Interviewer: What is the target?

Designer: A polymerase beta nucleotidyltransferase domain-containing protein from Lachnospiraceae, possibly just one domain of it. The site spans helices near its N terminus, a strand near its C terminus and neighbouring loops.

Interviewer: The target sequence is MRTMQLSELQLPERFAKKLRQDMTYLLSYKDIEIKQIILFGSCARGDCKVTSDLDILLITKESIQRQIRGDIASELEEELDQVRTDVVFYSEPIFEQSDSLFIKQVRKDGIIIYNQEGDGGEYHATK

The starting binder, a nanobody numbered sequentially, is EVQLVESGGGVVQPGGSLRLSCVASRITDSLPLMAWYRQTPGNQRDWLATIRGSGRTDYADSVKGRFTVSRDNAKNTVYLQMNSLRPEDTALYYCRDELEGYWGQGTLVTVSS

Predicted complex (target, then binder):
């Protein structure tokens, strides 16, 4: 599964704008420890249509409370320029052990857009 | 299209302190994922510290305990407080928007013995 920075995603402008808003919200949220954020679905495959939603998988260190999941989902569902975001929640242990068809597809086609540990220093090493 | 401008570099004696600033300009919401790097001639840029919108921070072992990253959301600014500076800290210091991958132009820090 490859890692990409937001500027490297070839999304239509309104989708890129919504995704940055989503990431700003998520990375500013104080009461959770986010391990990874993964873009999946049509926009991760480069097939973002006018009516597409953004789809993200939010991986946290531990399972998070139902109210927090509801708050996050409600915030991301709010439209910006007719774009909304659907979120699926996983804890890191459950994601690591899962072999469901859904998770297999995400591992195949998903794009890591945030990784707390920087996957072997990708966030830390540049020339 | 965020633009990042570092400032606060200069010449300081060993043991001294400096505070670097990184101001984000143009259309930006906040600074959700910002980091500091430094580079010496002929080497890769070395990661030093990361700060998230939540305030959570991480540091490279080489600077832990001496450097502190902080943020002021009202000013769209991230700071690097550098204490107990050593000649080995002489470098060009960069801030980076880690989410988008944008770099500032850098500010030079010279620690002269």

How should we read the results?

Designer: All structures and binding effects here are computed, not measured. Each mutant is compared with the parent, the best design so far.

Interviewer: Do L to Y at binder position 33 and S to K at 54 disrupt association?

Designer: Yes, severely, in the prediction. In the parent, L33 in CDR1 rests on target Y114, while S54 in CDR2 lies against target S28 and K30 and hydrogen-bonds to L27, backbone to backbone. The mutant has no reliable pose. Lysine beside K30 may be repelled, but the replacements aren't separated.

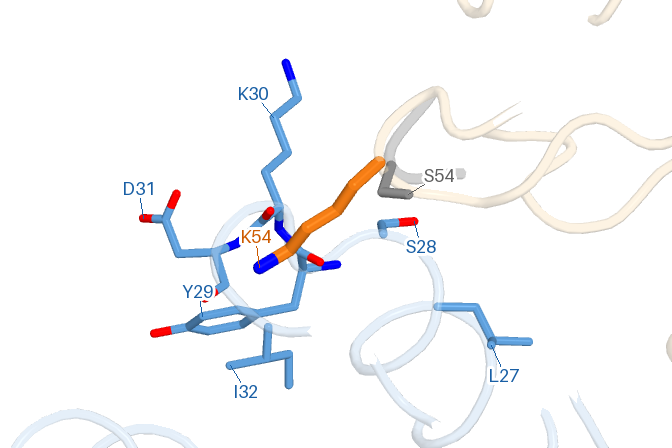
S to K at 54 near target L27, S28 and K30, overlaid on the parent's pose, with the old side chain gray, the new orange and target residues blue. These views use one predicted model apiece and draw its polar contacts as dashes; the discussion ignores those that don't recur across predictions.

Interviewer: Weaker or stronger with P to K at 32?

Designer: Much weaker, as modelled. This CDR1 proline sits against target T24 and L27, and with lysine no dependable placement emerges. A long, charged side chain probably suits that helix surface poorly.

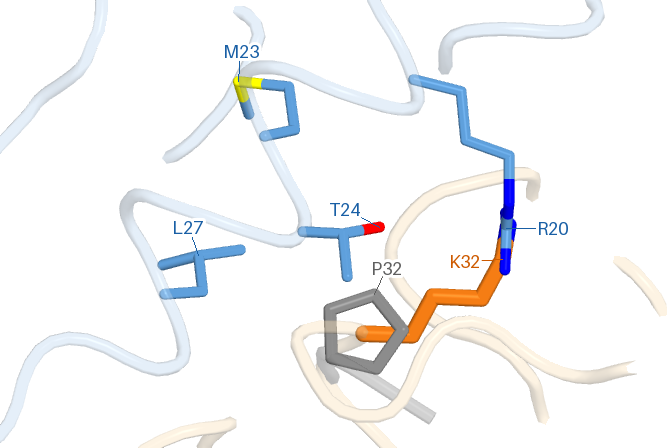
P to K at 32 near target T24 and L27, overlaid on the parent's pose.

Interviewer: Would you expect poorer binding with P to E at 32?

Designer: Yes, far poorer binding is expected. The pose is again uncertain, suggesting that neither charge substitutes for proline's compact contact.

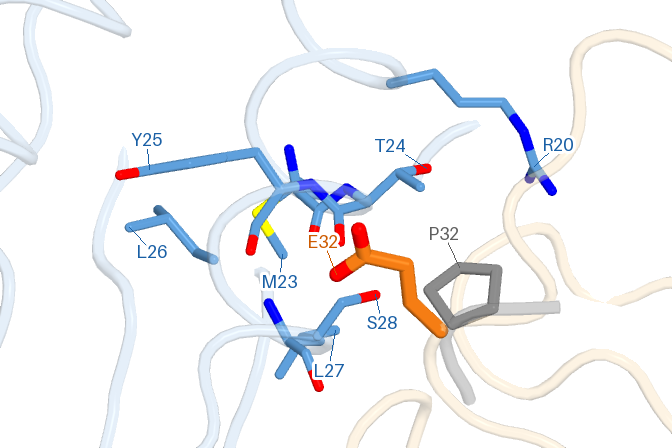
P to E at 32 near target T24 and L27, overlaid on the parent's pose.

Interviewer: How does S to A at 54, with R to F at 56, compare with the parent?

Designer: Its predicted affinity falls far short, with no settled pose. CDR2 gives up both the serine hydroxyl and R56's salt bridge to target E33. Either could matter.

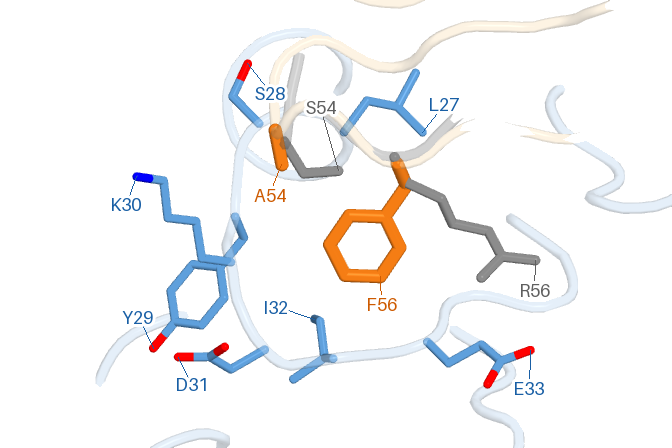
S to A at 54 and R to F at 56 near target S28, K30 and E33.

Interviewer: Does R to L at 52 disrupt association?

Designer: No, predicted association improves, and this becomes the parent. The CDR2 arginine hydrogen-bonds to target Y114, whereas leucine only grazes Y114 and L27. Binder L33 now also reaches L27, and R56 settles against E33. A smaller, nonpolar residue may let its neighbours fit closer.

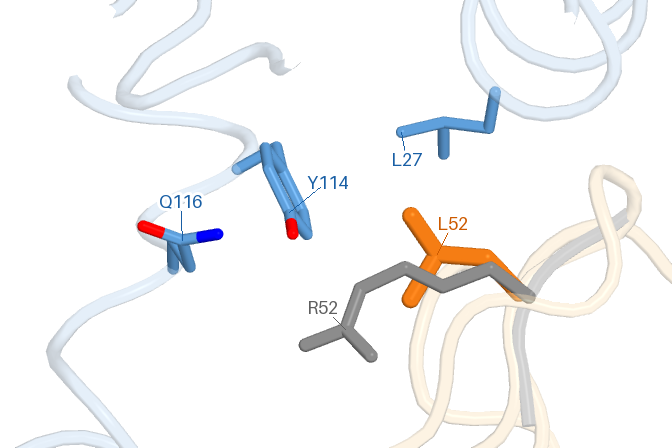
R to L at 52 near target L27 and Y114.

Interviewer: Weaker or stronger with S to D at 54?

Designer: Far weaker, by prediction, and the binder cannot be placed reliably. Even with target K30 nearby, an acid doesn't help. I infer that serine's small, neutral, polar side chain suits this close backbone approach.

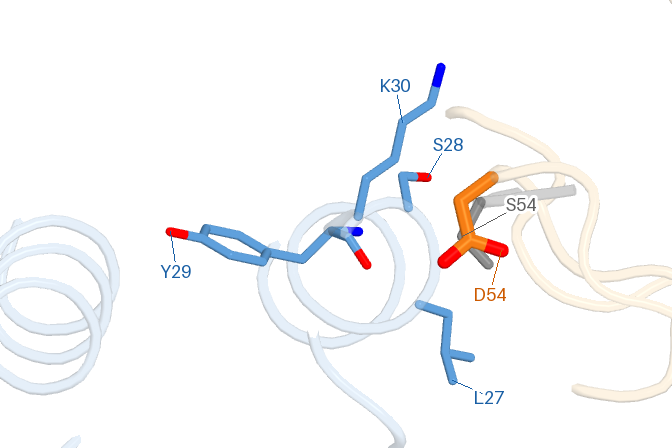
S to D at 54 near target L27, S28 and K30, overlaid on the parent's pose.

Interviewer: Would you anticipate poorer binding from L to Y at 33 with D to E at 58?

Designer: No, I would anticipate better binding, and both carry forward. Tyrosine keeps leucine's contacts with target L27 and Y114. In CDR2, D58 sits near the like charge of target D119, while the longer E58 hydrogen-bonds to Q116 and the E117 backbone. Binder P32 loses touch with L27, and framework W47 with D119. Relieved repulsion may help, though the credit can't be divided.

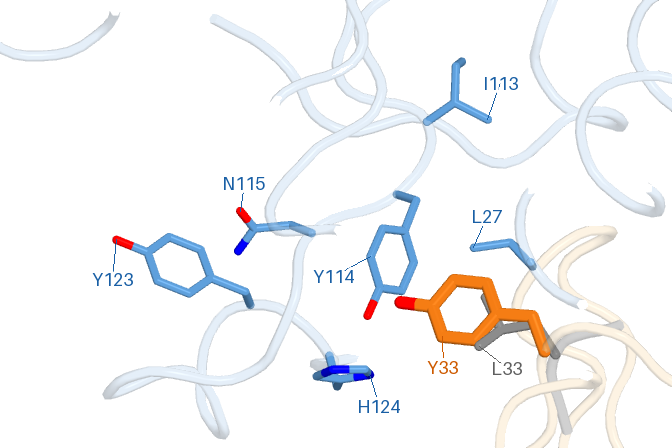
L to Y at 33 near target L27, Y114 and N115.

Interviewer: How does D to N at 29, with P to T at 32, compare?

Designer: Its predicted affinity is about the same, so the parent stays. Position 29 in CDR1 makes no lasting contact either way, and the small threonine still meets target T24. The pose shifts, and binder Y37, W47 and E98 lose target H124, apparently at little net cost.

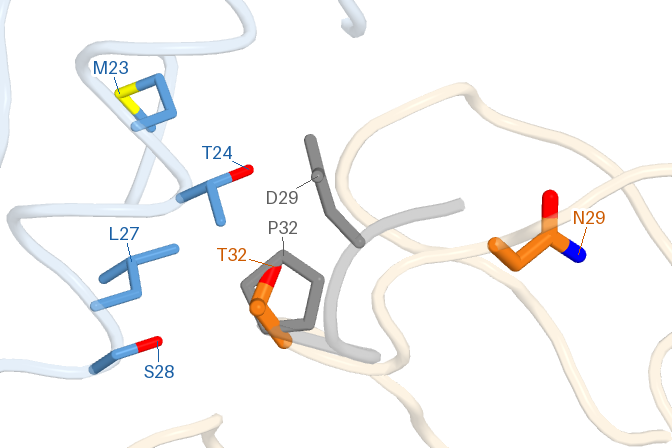
P to T at 32 and D to N at 29 near target T24 and L27.

Interviewer: Do T to H at 50 and E to N at 98 disrupt association?

Designer: No, they are predicted to promote it, giving a new parent. In CDR2, T50 only brushes target H124, whereas histidine lies against Q116. In CDR3, E98 hydrogen-bonds to H124, whereas asparagine just skims Q5. Binder W47 gains contact with G118 and L52 with L27, although E58 nears the like-charged E33. The closer fit may explain the pair's benefit.

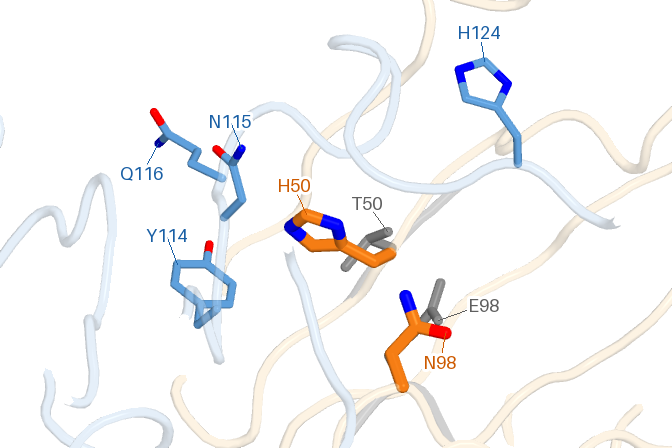
T to H at 50 and E to N at 98 near target Q116 and H124.

Interviewer: Weaker or stronger with H to Y at 50 and L to Y at 99?

Designer: Much weaker in the model, with no trustworthy pose. In the parent, H50 meets target Q116, and L99 in CDR3 nestles against L6 and M23, its backbone hydrogen-bonded to L6's. Either larger ring might crowd its site.

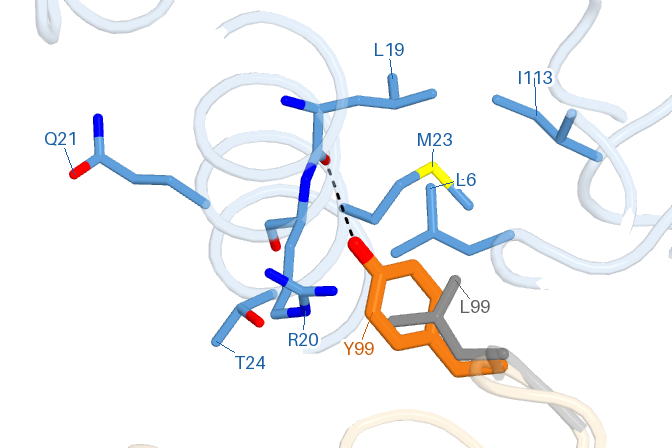
L to Y at 99 near target L6 and M23.

Interviewer: Would you expect poorer binding from L to R at 52 with E to Y at 100?

Designer: Yes, much poorer binding is predicted. Arginine keeps contact with target Y114 but loses L27. In CDR3, tyrosine still meets L6, but trades E100's salt bridge with target R20 for a hydrogen bond and packing, and loses the backbone-to-backbone bond with S7. Both replacements plausibly contribute.

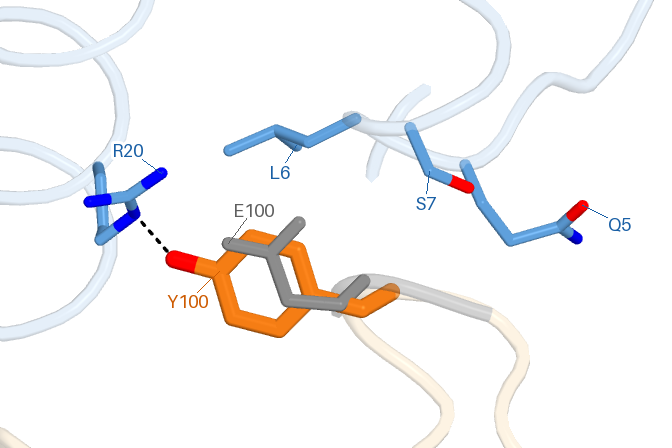
E to Y at 100 near target L6, S7 and R20.

Interviewer: How does Y to L at 33, with E to Y at 100, compare?

Designer: It falls short in predicted affinity, though less drastically. Leucine still touches target L27 and Y114 but cannot make the hydrogen bond Y33 has with the N115 backbone in this parent. The R20 salt bridge goes again, and binder Y102 leaves S7. A new bond from H50 to the Q116 backbone seemingly doesn't compensate.

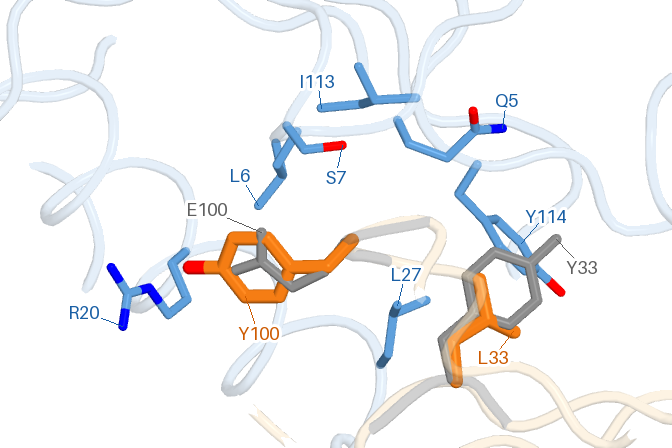
E to Y at 100 and Y to L at 33 near target S7, R20, L27 and Y114.

Interviewer: Does L to Y at 99 alone disrupt association?

Designer: Yes, predicted association is badly disrupted, and the pose is unresolved. So this replacement needs no change at 50 to do harm. The nonpolar spot at target L6 and M23 probably fits leucine better than a bulky ring.

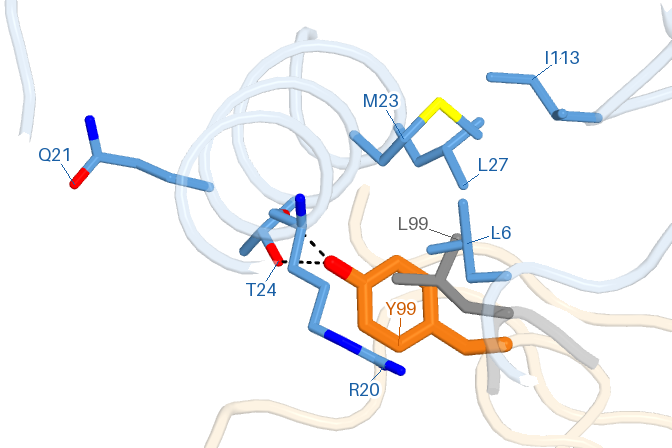
L to Y at 99 near target L6 and M23.

Interviewer: Weaker or stronger with P to H at 32 and Y to N at 102?

Designer: Far weaker, as computed. Histidine keeps contact with target T24 and adds a hydrogen bond to S28. But in CDR3, asparagine loses Y102's hold on S7, and E100 loses its L6 contact and backbone pairing with S7. A loosened CDR3 may be responsible, though neither replacement is isolated.

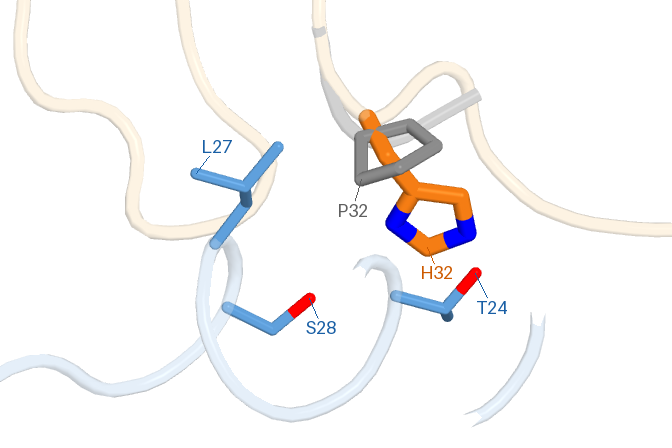
P to H at 32 near target T24, L27 and S28.

Interviewer: Would you anticipate poorer binding from Y to R at 33 with Y to T at 102?

Designer: Yes, far poorer binding is anticipated, and no convincing pose appears. The rings that meet target L27, Y114 and S7 are gone. Charge beside L27 may be costly, as may a shorter residue at 102.

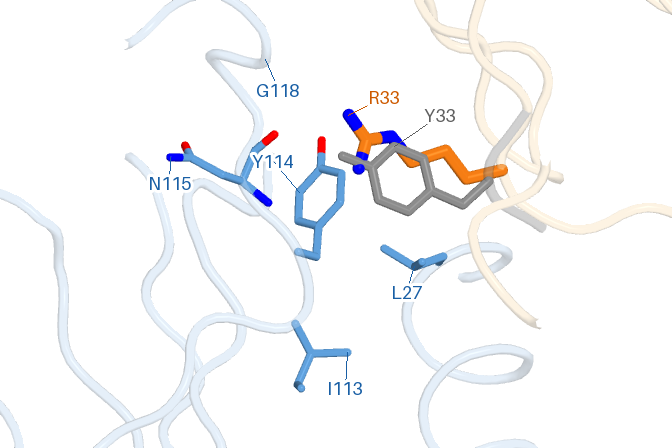
Y to R at 33 near target L27, Y114 and N115, overlaid on the parent's pose.

Interviewer: How does Y to E at 33, with L to F at 99, compare?

Designer: It falls far below the parent in predicted affinity, again without a reliable placement. An acid replaces the ring at target L27 and Y114, and a ring replaces leucine at L6 and M23. Either mismatch could explain it.

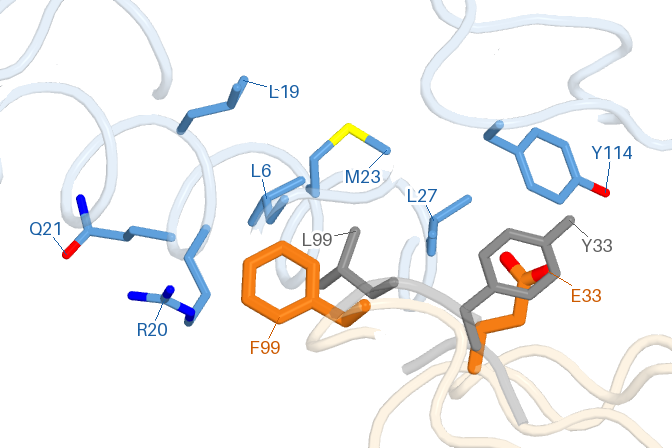
L to F at 99 and Y to E at 33 near target L6, M23, L27 and Y114, overlaid on the parent's pose.

Interviewer: Which design is best overall?

Designer: The current parent, carrying L to Y at 33, T to H at 50, R to L at 52, D to E at 58 and E to N at 98. It is predicted to bind far better than the start, with a confidently modelled interface.

Its sequence is EVQLVESGGGVVQPGGSLRLSCVASRITDSLPYMAWYRQTPGNQRDWLAHILGSGRTEYADSVKGRFTVSRDNAKNTVYLQMNSLRPEDTALYYCRDNLEGYWGQGTLVTVSS

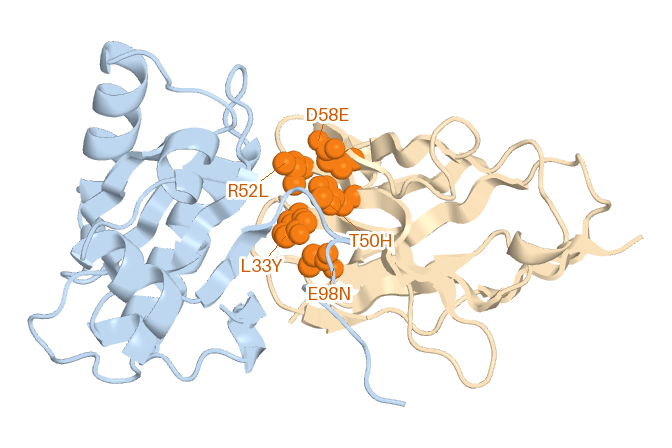
The final complex, with the target pale blue, the binder pale orange and side chains differing from the start as orange spheres.

Interviewer: What does this target want from a binder?

Designer: The predictions favor hydrophobic cover for target L27 and Y114, from leucine at binder position 52 and tyrosine at 33, whose hydroxyl can reach the N115 backbone. They favor leucine at 99 against L6 and M23, serine at 54 where the backbones meet, and a compact, uncharged residue at 32 against T24.

With less certainty, since these changed only in pairs, they favor H50 and E58 at target Q116, R56 opposite E33, E100 opposite R20 and Y102 against S7. Avoid charge at 32 and 54, arginine at 52 and tyrosine at 99, and be wary of charge at 33 or phenylalanine at 99.